# Designing an antibody Fv against a thioredoxin domain-containing protein

Target, a thioredoxin domain-containing protein from Bacteria candidate phyla (possibly one domain of it): MKIIKIGAKWCPGCIVMKPRWKEIEEKDTALKTVYYDFDENKKEIQEYVKKGSNLPVFIFIGEDGKELERLQGEVTAEILLGLIKKYKNK

Starting Fv: VH: EVQLVESGGGLVQPGGSLRLSCAASGFTLRVYTMHWVRQSPGKGLEWVARILVVKDYKRYADSVKGRFTISADTSKNTAYLQMNSLRAEDTAIYYCSRDYSKSDFAMGYWGQGTLVTVSS VL: DIQMTQSPILLSASVGDRVTITCRASQDIYLGVAWYQQRTNGSPRLLIYSDSNLQSGVPSRFSGSRSGTDFTLTISSLQPEDIADYYCQQSTSKSVTFGAGTKVEIK

Folding the sequences together gives this model.
Amino acid sequence: MKIIKIGAKWCPGCIVMKPRWKEIEEKDTALKTVYYDFDENKKEIQEYVKKGSNLPVFIFIGEDGKELERLQGEVTAEILLGLIKKYKNK
Amino acid sequence: EVQLVESGGGLVQPGGSLRLSCAASGFTLRVYTMHWVRQSPGKGLEWVARILVVKDYKRYADSVKGRFTISADTSKNTAYLQMNSLRAEDTAIYYCSRDYSKSDFAMGYWGQGTLVTVSS
Amino acid sequence: DIQMTQSPILLSASVGDRVTITCRASQDIYLGVAWYQQRTNGSPRLLIYSDSNLQSGVPSRFSGSRSGTDFTLTISSLQPEDIADYYCQQSTSKSVTFGAGTKVEIK
Repeated sequence: MKIIKIGAKWCPGCIVMKPRWKEIEEKDTALKTVYYDFDENKKEIQEYVKKGSNLPVFIFIGEDGKELERLQGEVTAEILLGLIKKYKNK
Repeated sequence: EVQLVESGGGLVQPGGSLRLSCAASGFTLRVYTMHWVRQSPGKGLEWVARILVVKDYKRYADSVKGRFTISADTSKNTAYLQMNSLRAEDTAIYYCSRDYSKSDFAMGYWGQGTLVTVSS
Repeated sequence: DIQMTQSPILLSASVGDRVTITCRASQDIYLGVAWYQQRTNGSPRLLIYSDSNLQSGVPSRFSGSRSGTDFTLTISSLQPEDIADYYCQQSTSKSVTFGAGTKVEIK
């Protein structure tokens, strides 16, 4: 399972989520996460971000490349950890 | 409860200056985007400026760039709009607003506005 | 900057009518559009965010949608308390743009 994180420098929710992800990733060094900037990574944004979305966006992708689940905006660390556990070997 | 209260509006001559304040309560400014939006008499809404407070990331409408400065003081939980070189077309009610908790790109909370009149 | 061309400027309808307000963007908009209501002598109030999501406390007769660069606010059954001005709004990393507004009144 891989997690795509999408944010922007001008995005308040992205600022809130940065320390939450930092703590999660430090405790789970095997977790695969990738970050794309909404303004700087336009090709990846077109591929992963649906029109009308809010930021940040978090996309859980299975080992088969299929999207498992998607979140938008601020989410608690509890929610993120629950989804990481749910999708750990998918 | 989130509240925003604007102050500092008034009558000023062209070329003059005013500073508007937006006192916030029910939240702390640090991780929010604060906006100023104005509305001329009988007209629509016009975005003026925004600041992502913690990063001091500021953006301005082209109509005010170089004349207006948005800022925030987290110790007073207050945002400001410094308006210099005022013109007649700057006459408007000035609202402050904060982003919406479920969408950073919508303005979920608005003050009551403060009137700025620029007249000879 | 992206322009938001809002129509109609004035909408006159009867109670119970289905009314539709449209904003057209001058180019593709990737992030969500918001809609606001402003009653006489009042501050703007958020109705819709992210194209189609209702703000808490907004009646379900309000809905929003996107089709390409066209964005629509619909009131399924107009009520007397819906007399107000309505605005669409978009954002980019550089700026924020409102539509010019639609005045809704009862016949």

The site combined a loop from Lys9 to Cys11, the adjoining helix (Pro12, Gly13, Ile15, Val16), Phe38 and Asp39, helical Ile45 and Gln46, a loop from Val49 to Pro56, and Gly73 and Glu74. Antibody residues are labelled VH or VL and numbered sequentially along each chain; residues without a label are the target's. All structures and binding changes here were computed, not observed.

## VH K55N

The first round tested VH K55N, and the predicted call was enhanced binding. In CDR-H2, the lysine had rested against Ile15, whereas asparagine hydrogen-bonded to the backbone of Lys9. A short, neutral amide probably suited this exposed backbone better than a flexible, charged chain. The edit entered the current lead.

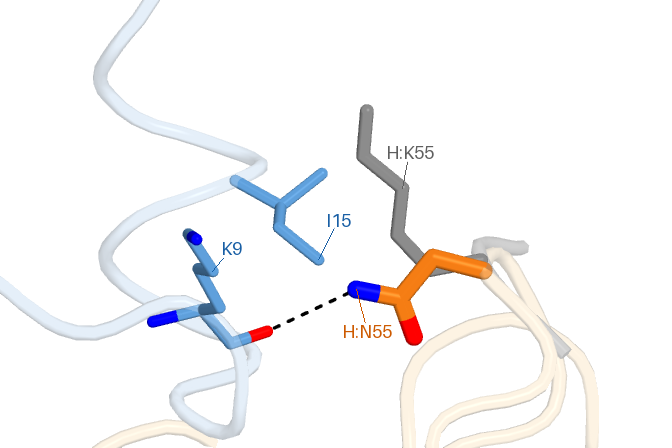
VH K55N with Lys9 and Ile15, showing the old side chain in gray, the new one in orange and target residues in blue. Dashes in these pictures mark polar contacts in a single prediction; the discussion ignores those that don't recur across predictions.

## VH K102R

Given VH K102R, predicted binding rose sharply. In the current lead, this CDR-H3 lysine had no stable contact. Arginine lay against Pro12, Val16 and Glu74, formed a salt bridge with Glu74, and made a backbone-to-backbone hydrogen bond with Gly13. VH Asn55 also gained contact with Ile15. Since lysine is positive too, the gain likely depended on arginine's reach and broad, flat guanidinium group. The edit was carried forward.

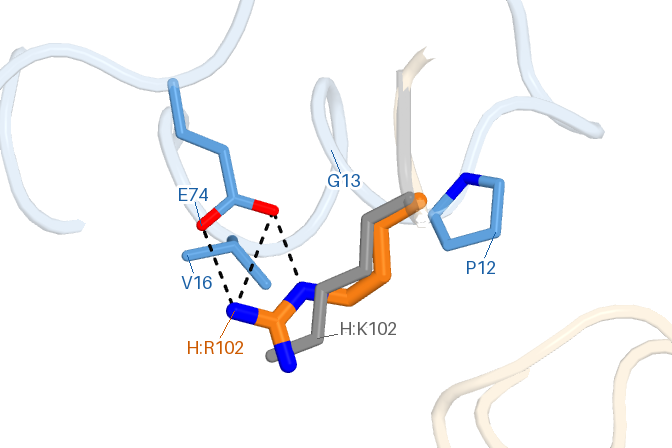
VH K102R with Pro12, Gly13, Val16 and Glu74.

## VH D104E

Modelling VH D104E suggested essentially unchanged binding. The longer acid in CDR-H3 kept the hydrogen bond to Asn54 but no longer packed against it. Either carboxylate apparently served, and the aspartate stayed.

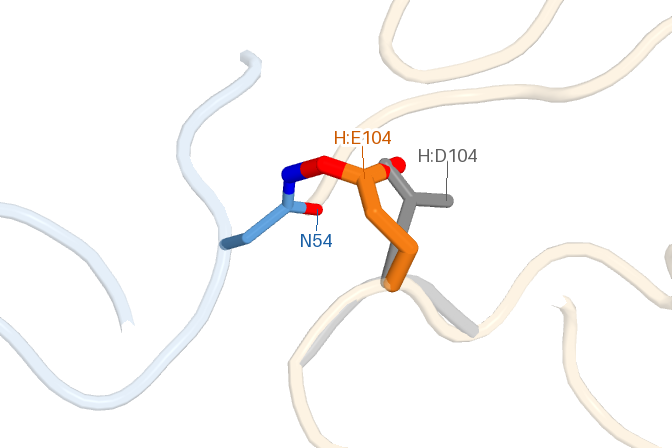
VH D104E with Asn54.

## VL S93N

For VL S93N, the prediction was no real effect on binding. Serine in CDR-L3 had touched Trp10; asparagine did the same and also reached Asp39. The added contact brought no evident benefit, and the edit was not kept.

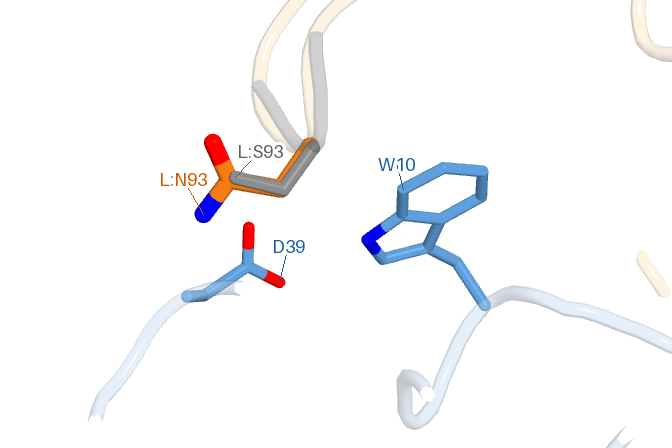
VL S93N with Trp10 and Asp39.

## VH L52D

With VH L52D, predicted binding dropped steeply. The CDR-H2 leucine had sat against Pro12, but the aspartate variant could not be placed reliably on the target, so its contacts were unknown. Stripping water from a charge beside a nonpolar ring is costly, which may explain the loss. Leucine was retained.

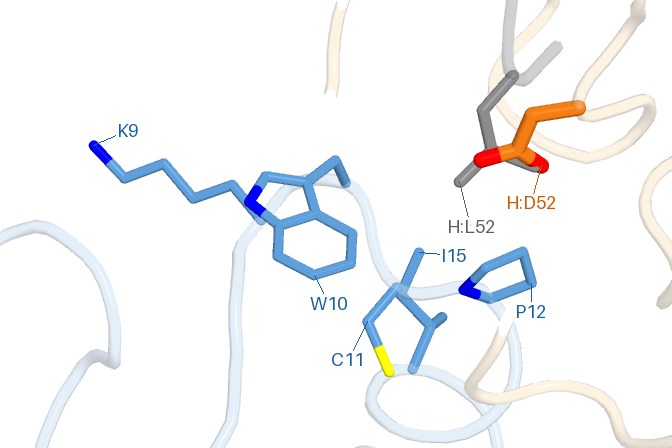
VH L52D with Lys9, Trp10, Cys11, Pro12 and Ile15.

## VL Y30W

The calculation for VL Y30W pointed to much the same binding. Both CDR-L1 aromatics lay against Phe38, Gln46, Val49 and Lys51 and bonded through their backbone to Gly52, although tryptophan lost a second backbone bond to Ser53. The larger ring reached no new partner, and tyrosine remained.

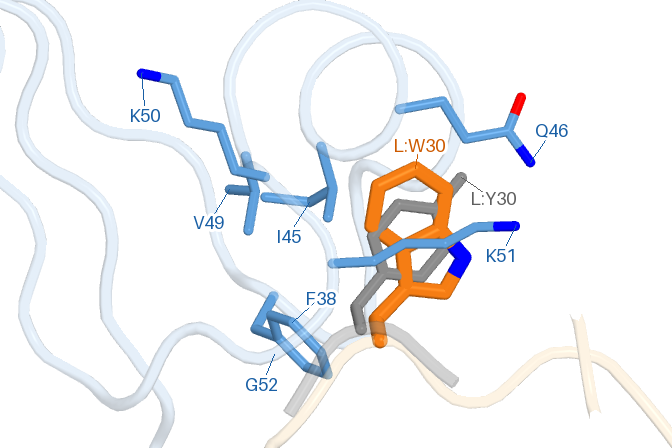
VL Y30W with Phe38, Ile45, Gln46, Val49, Lys50, Lys51 and Gly52.

## VH R102S

VH R102S was predicted to reduce binding greatly. Serine kept the Pro12 contact and the Gly13 backbone bond, but lost the packing on Val16 and Glu74 and traded the salt bridge for a hydrogen bond. VH Val31 picked up Val16, and VH Ser103 gained contacts with Gly73 and the Glu74 backbone. These apparently could not replace arginine, which stayed.

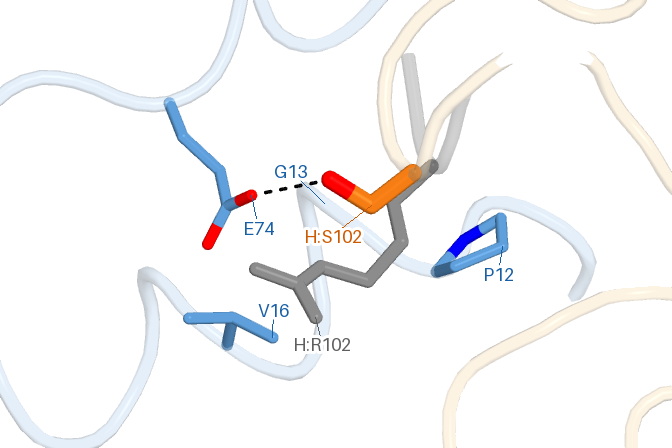
VH R102S with Pro12, Gly13, Val16 and Glu74.

## VH R102T

Computed binding fell heavily with VH R102T. Threonine held on to Pro12 and Gly13 and hydrogen-bonded to Glu74, but lacked arginine's salt bridge and its packing against Val16 and Glu74. A short, neutral side chain seemed unable to span this surface, and the edit was discarded.

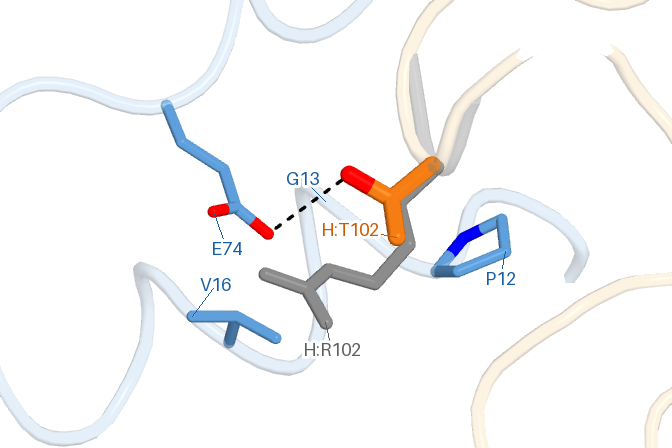
VH R102T with Pro12, Gly13, Val16 and Glu74.

## VL I29T

Modelling VL I29T indicated little change in binding. The CDR-L1 isoleucine had only grazed Lys51, and threonine made no lasting contact. There was probably little to lose here, and the current lead stood.

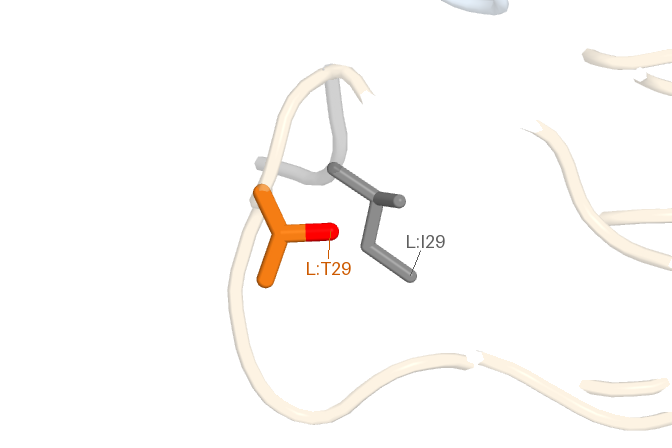
VL I29T, with no target residue close enough to be drawn.

## VH R102L

The predicted call on VH R102L was much weaker binding. Leucine preserved the Pro12 contact and Gly13 bond but engaged neither Val16 nor Glu74, and VH Asp104 stopped packing against Asn54. Nonpolar bulk thus did no better than small polar groups at replacing arginine, suggesting that length, shape and charge worked together. Arginine was kept.

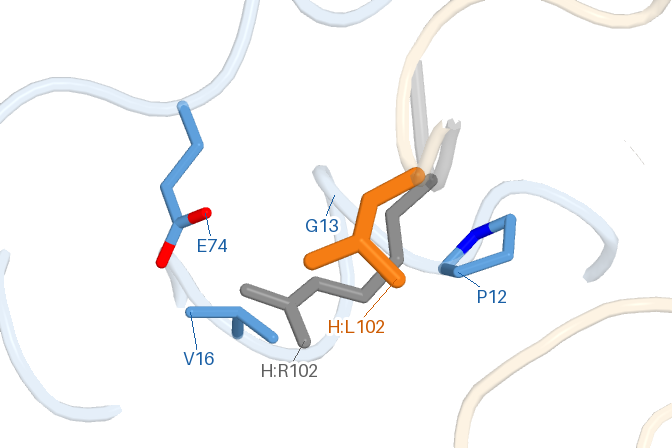
VH R102L with Pro12, Gly13, Val16 and Glu74.

## VH Y57F

Predicted binding stayed level with VH Y57F. Either ring at this CDR-H2 position rested on Trp10, so the tyrosine hydroxyl appeared dispensable. The edit was not adopted.

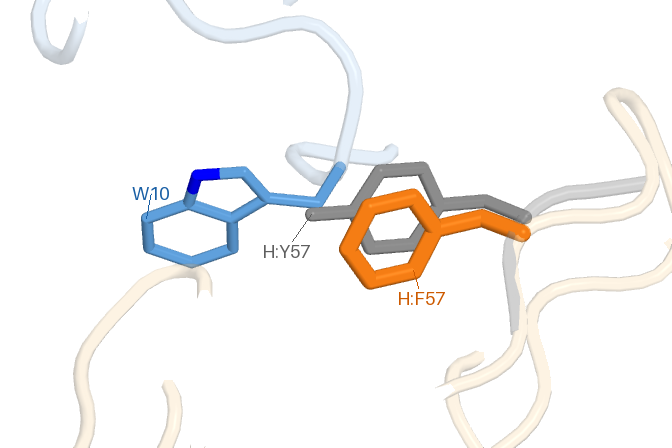
VH Y57F with Trp10.

## VL I29M

The model of VL I29M suggested about the same binding. Methionine, like isoleucine, merely brushed Lys51, while VH Asp104 lost its packing on Asn54. Together with the threonine result, this implied that the side chain mattered little to the interface. Isoleucine stayed.

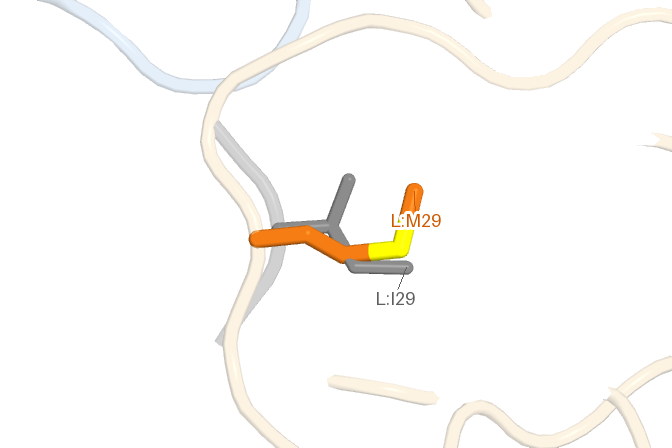
VL I29M, with no target residue near enough to be shown.

## VH F105W

For VH F105W, the prediction was a large loss of binding. The CDR-H3 phenylalanine had nestled against Trp10, Cys11 and Leu55. Tryptophan touched all of these and added Pro12, but VL Leu31 lost its contact with Leu55. The bigger ring may have crowded a snug hydrophobic spot shared by both chains. Phenylalanine was retained.

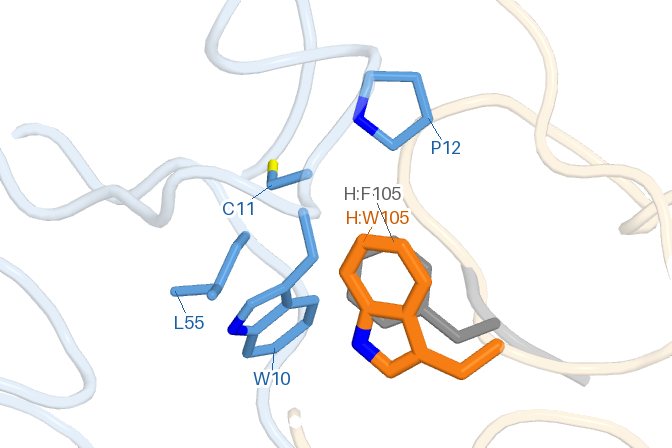
VH F105W with Trp10, Cys11, Pro12 and Leu55.

## VH S103R

Given VH S103R, expected binding dropped markedly. The CDR-H3 serine had hydrogen-bonded to the Leu55 backbone. Arginine bonded there through its own backbone, touched Asn54 and reached the Gln72 backbone, while VH Val31 gained Val16. However, VH Arg102 lost its packing on Glu74, VH Asp104 its hydrogen bond to Asn54, and VH Asn55 its contact with Ile15. The long side chain probably displaced well-seated neighbours, and the edit was dropped.

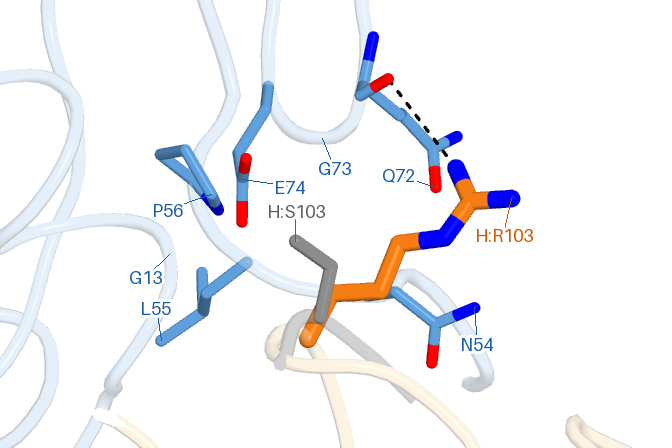
VH S103R with Gly13, Asn54, Leu55, Pro56, Gln72, Gly73 and Glu74.

## VL S91Q

Modelling VL S91Q suggested better binding. The CDR-L3 serine had made no consistent contact, whereas glutamine reached Trp10, and VH Arg50 settled against that ring too. Fuller enclosure of the tryptophan apparently outweighed losing the VH Asp104 packing and a VL Ser50 hydrogen bond, both with Asn54. The edit joined the current lead.

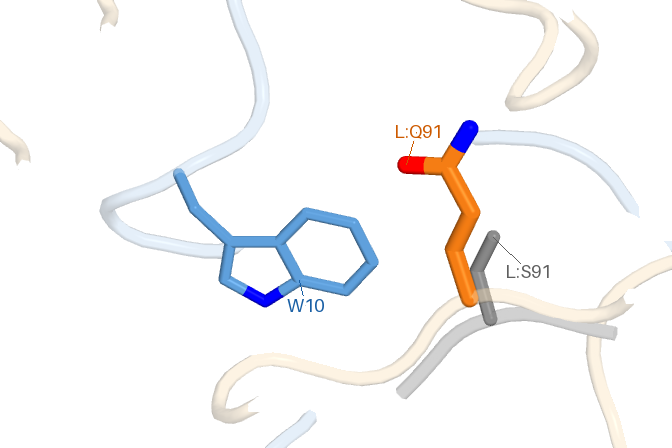
VL S91Q with Trp10.

## VL T92N

VL T92N was predicted to do little to binding. Both threonine and asparagine at this CDR-L3 position only skimmed Trp10. VH Arg50 lost its Trp10 contact without evident cost, hinting that this contact was minor. Threonine remained.

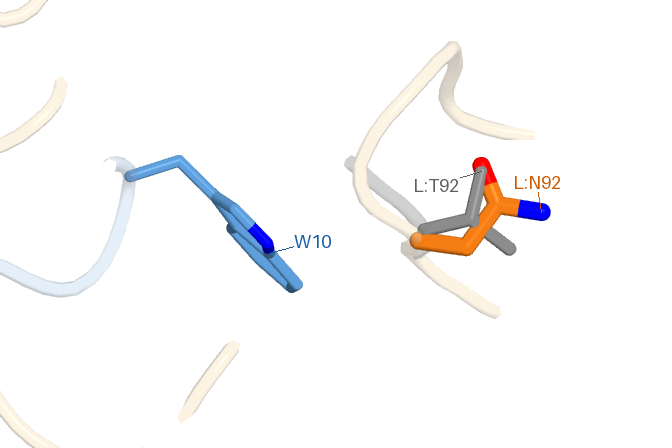
VL T92N with Trp10.

## VL D28E

Computed binding held steady with VL D28E. Both acids in CDR-L1 formed a salt bridge with Lys51, whose flexible side chain could presumably meet either length. The edit was not taken up.

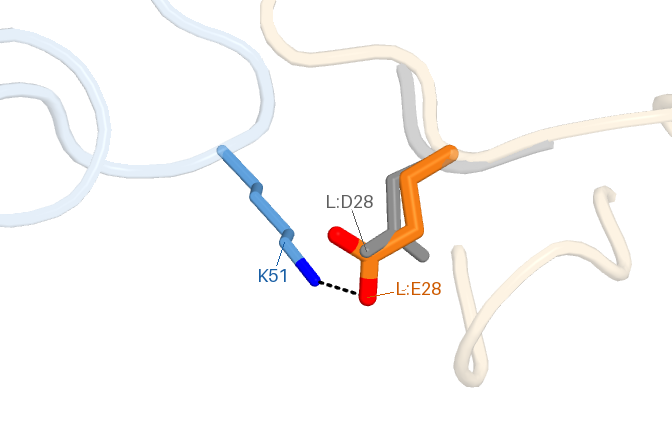
VL D28E with Lys51.

## The resulting design

The best design carried VH K55N + VH K102R + VL S91Q. It was predicted to bind far better than the starting Fv, and its interface was modelled with confidence.

Final Fv: VH: EVQLVESGGGLVQPGGSLRLSCAASGFTLRVYTMHWVRQSPGKGLEWVARILVVNDYKRYADSVKGRFTISADTSKNTAYLQMNSLRAEDTAIYYCSRDYSRSDFAMGYWGQGTLVTVSS VL: DIQMTQSPILLSASVGDRVTITCRASQDIYLGVAWYQQRTNGSPRLLIYSDSNLQSGVPSRFSGSRSGTDFTLTISSLQPEDIADYYCQQQTSKSVTFGAGTKVEIK

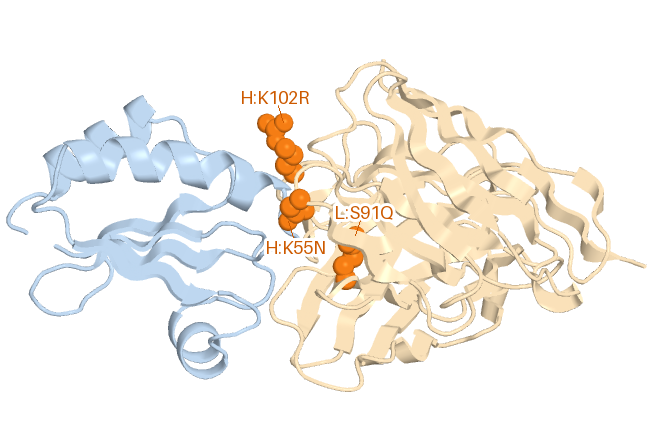
The final complex, with the target in pale blue, the binder in pale orange and side chains that differ from the start as orange spheres.

## What this target wants from a binder

The predictions favored a closely fitted CDR-H3. Arginine at VH 102 spanned Pro12, Val16 and Glu74 and paired with the acid; lysine, serine, threonine and leucine all fared far worse. Beside it, they preferred a small serine at VH 103 against the Leu55 backbone and phenylalanine at VH 105 against Trp10, Cys11 and Leu55.

They also favored surrounding Trp10 and Pro12, with nonpolar leucine at VH 52, a glutamine long enough to reach Trp10 from VL 91, and asparagine at VH 55 bonding to the Lys9 backbone. Either tested aromatic served at VH 57 and VL 30, and either acid at VH 104 and VL 28, while the edits at VL 29, 92 and 93 made little difference.

The changes to avoid, by these predictions, were replacing VH Arg102, putting an acid at VH 52, and enlarging VH 103 or VH 105. At those last two positions, larger side chains added contacts of their own but cost contacts elsewhere in the interface.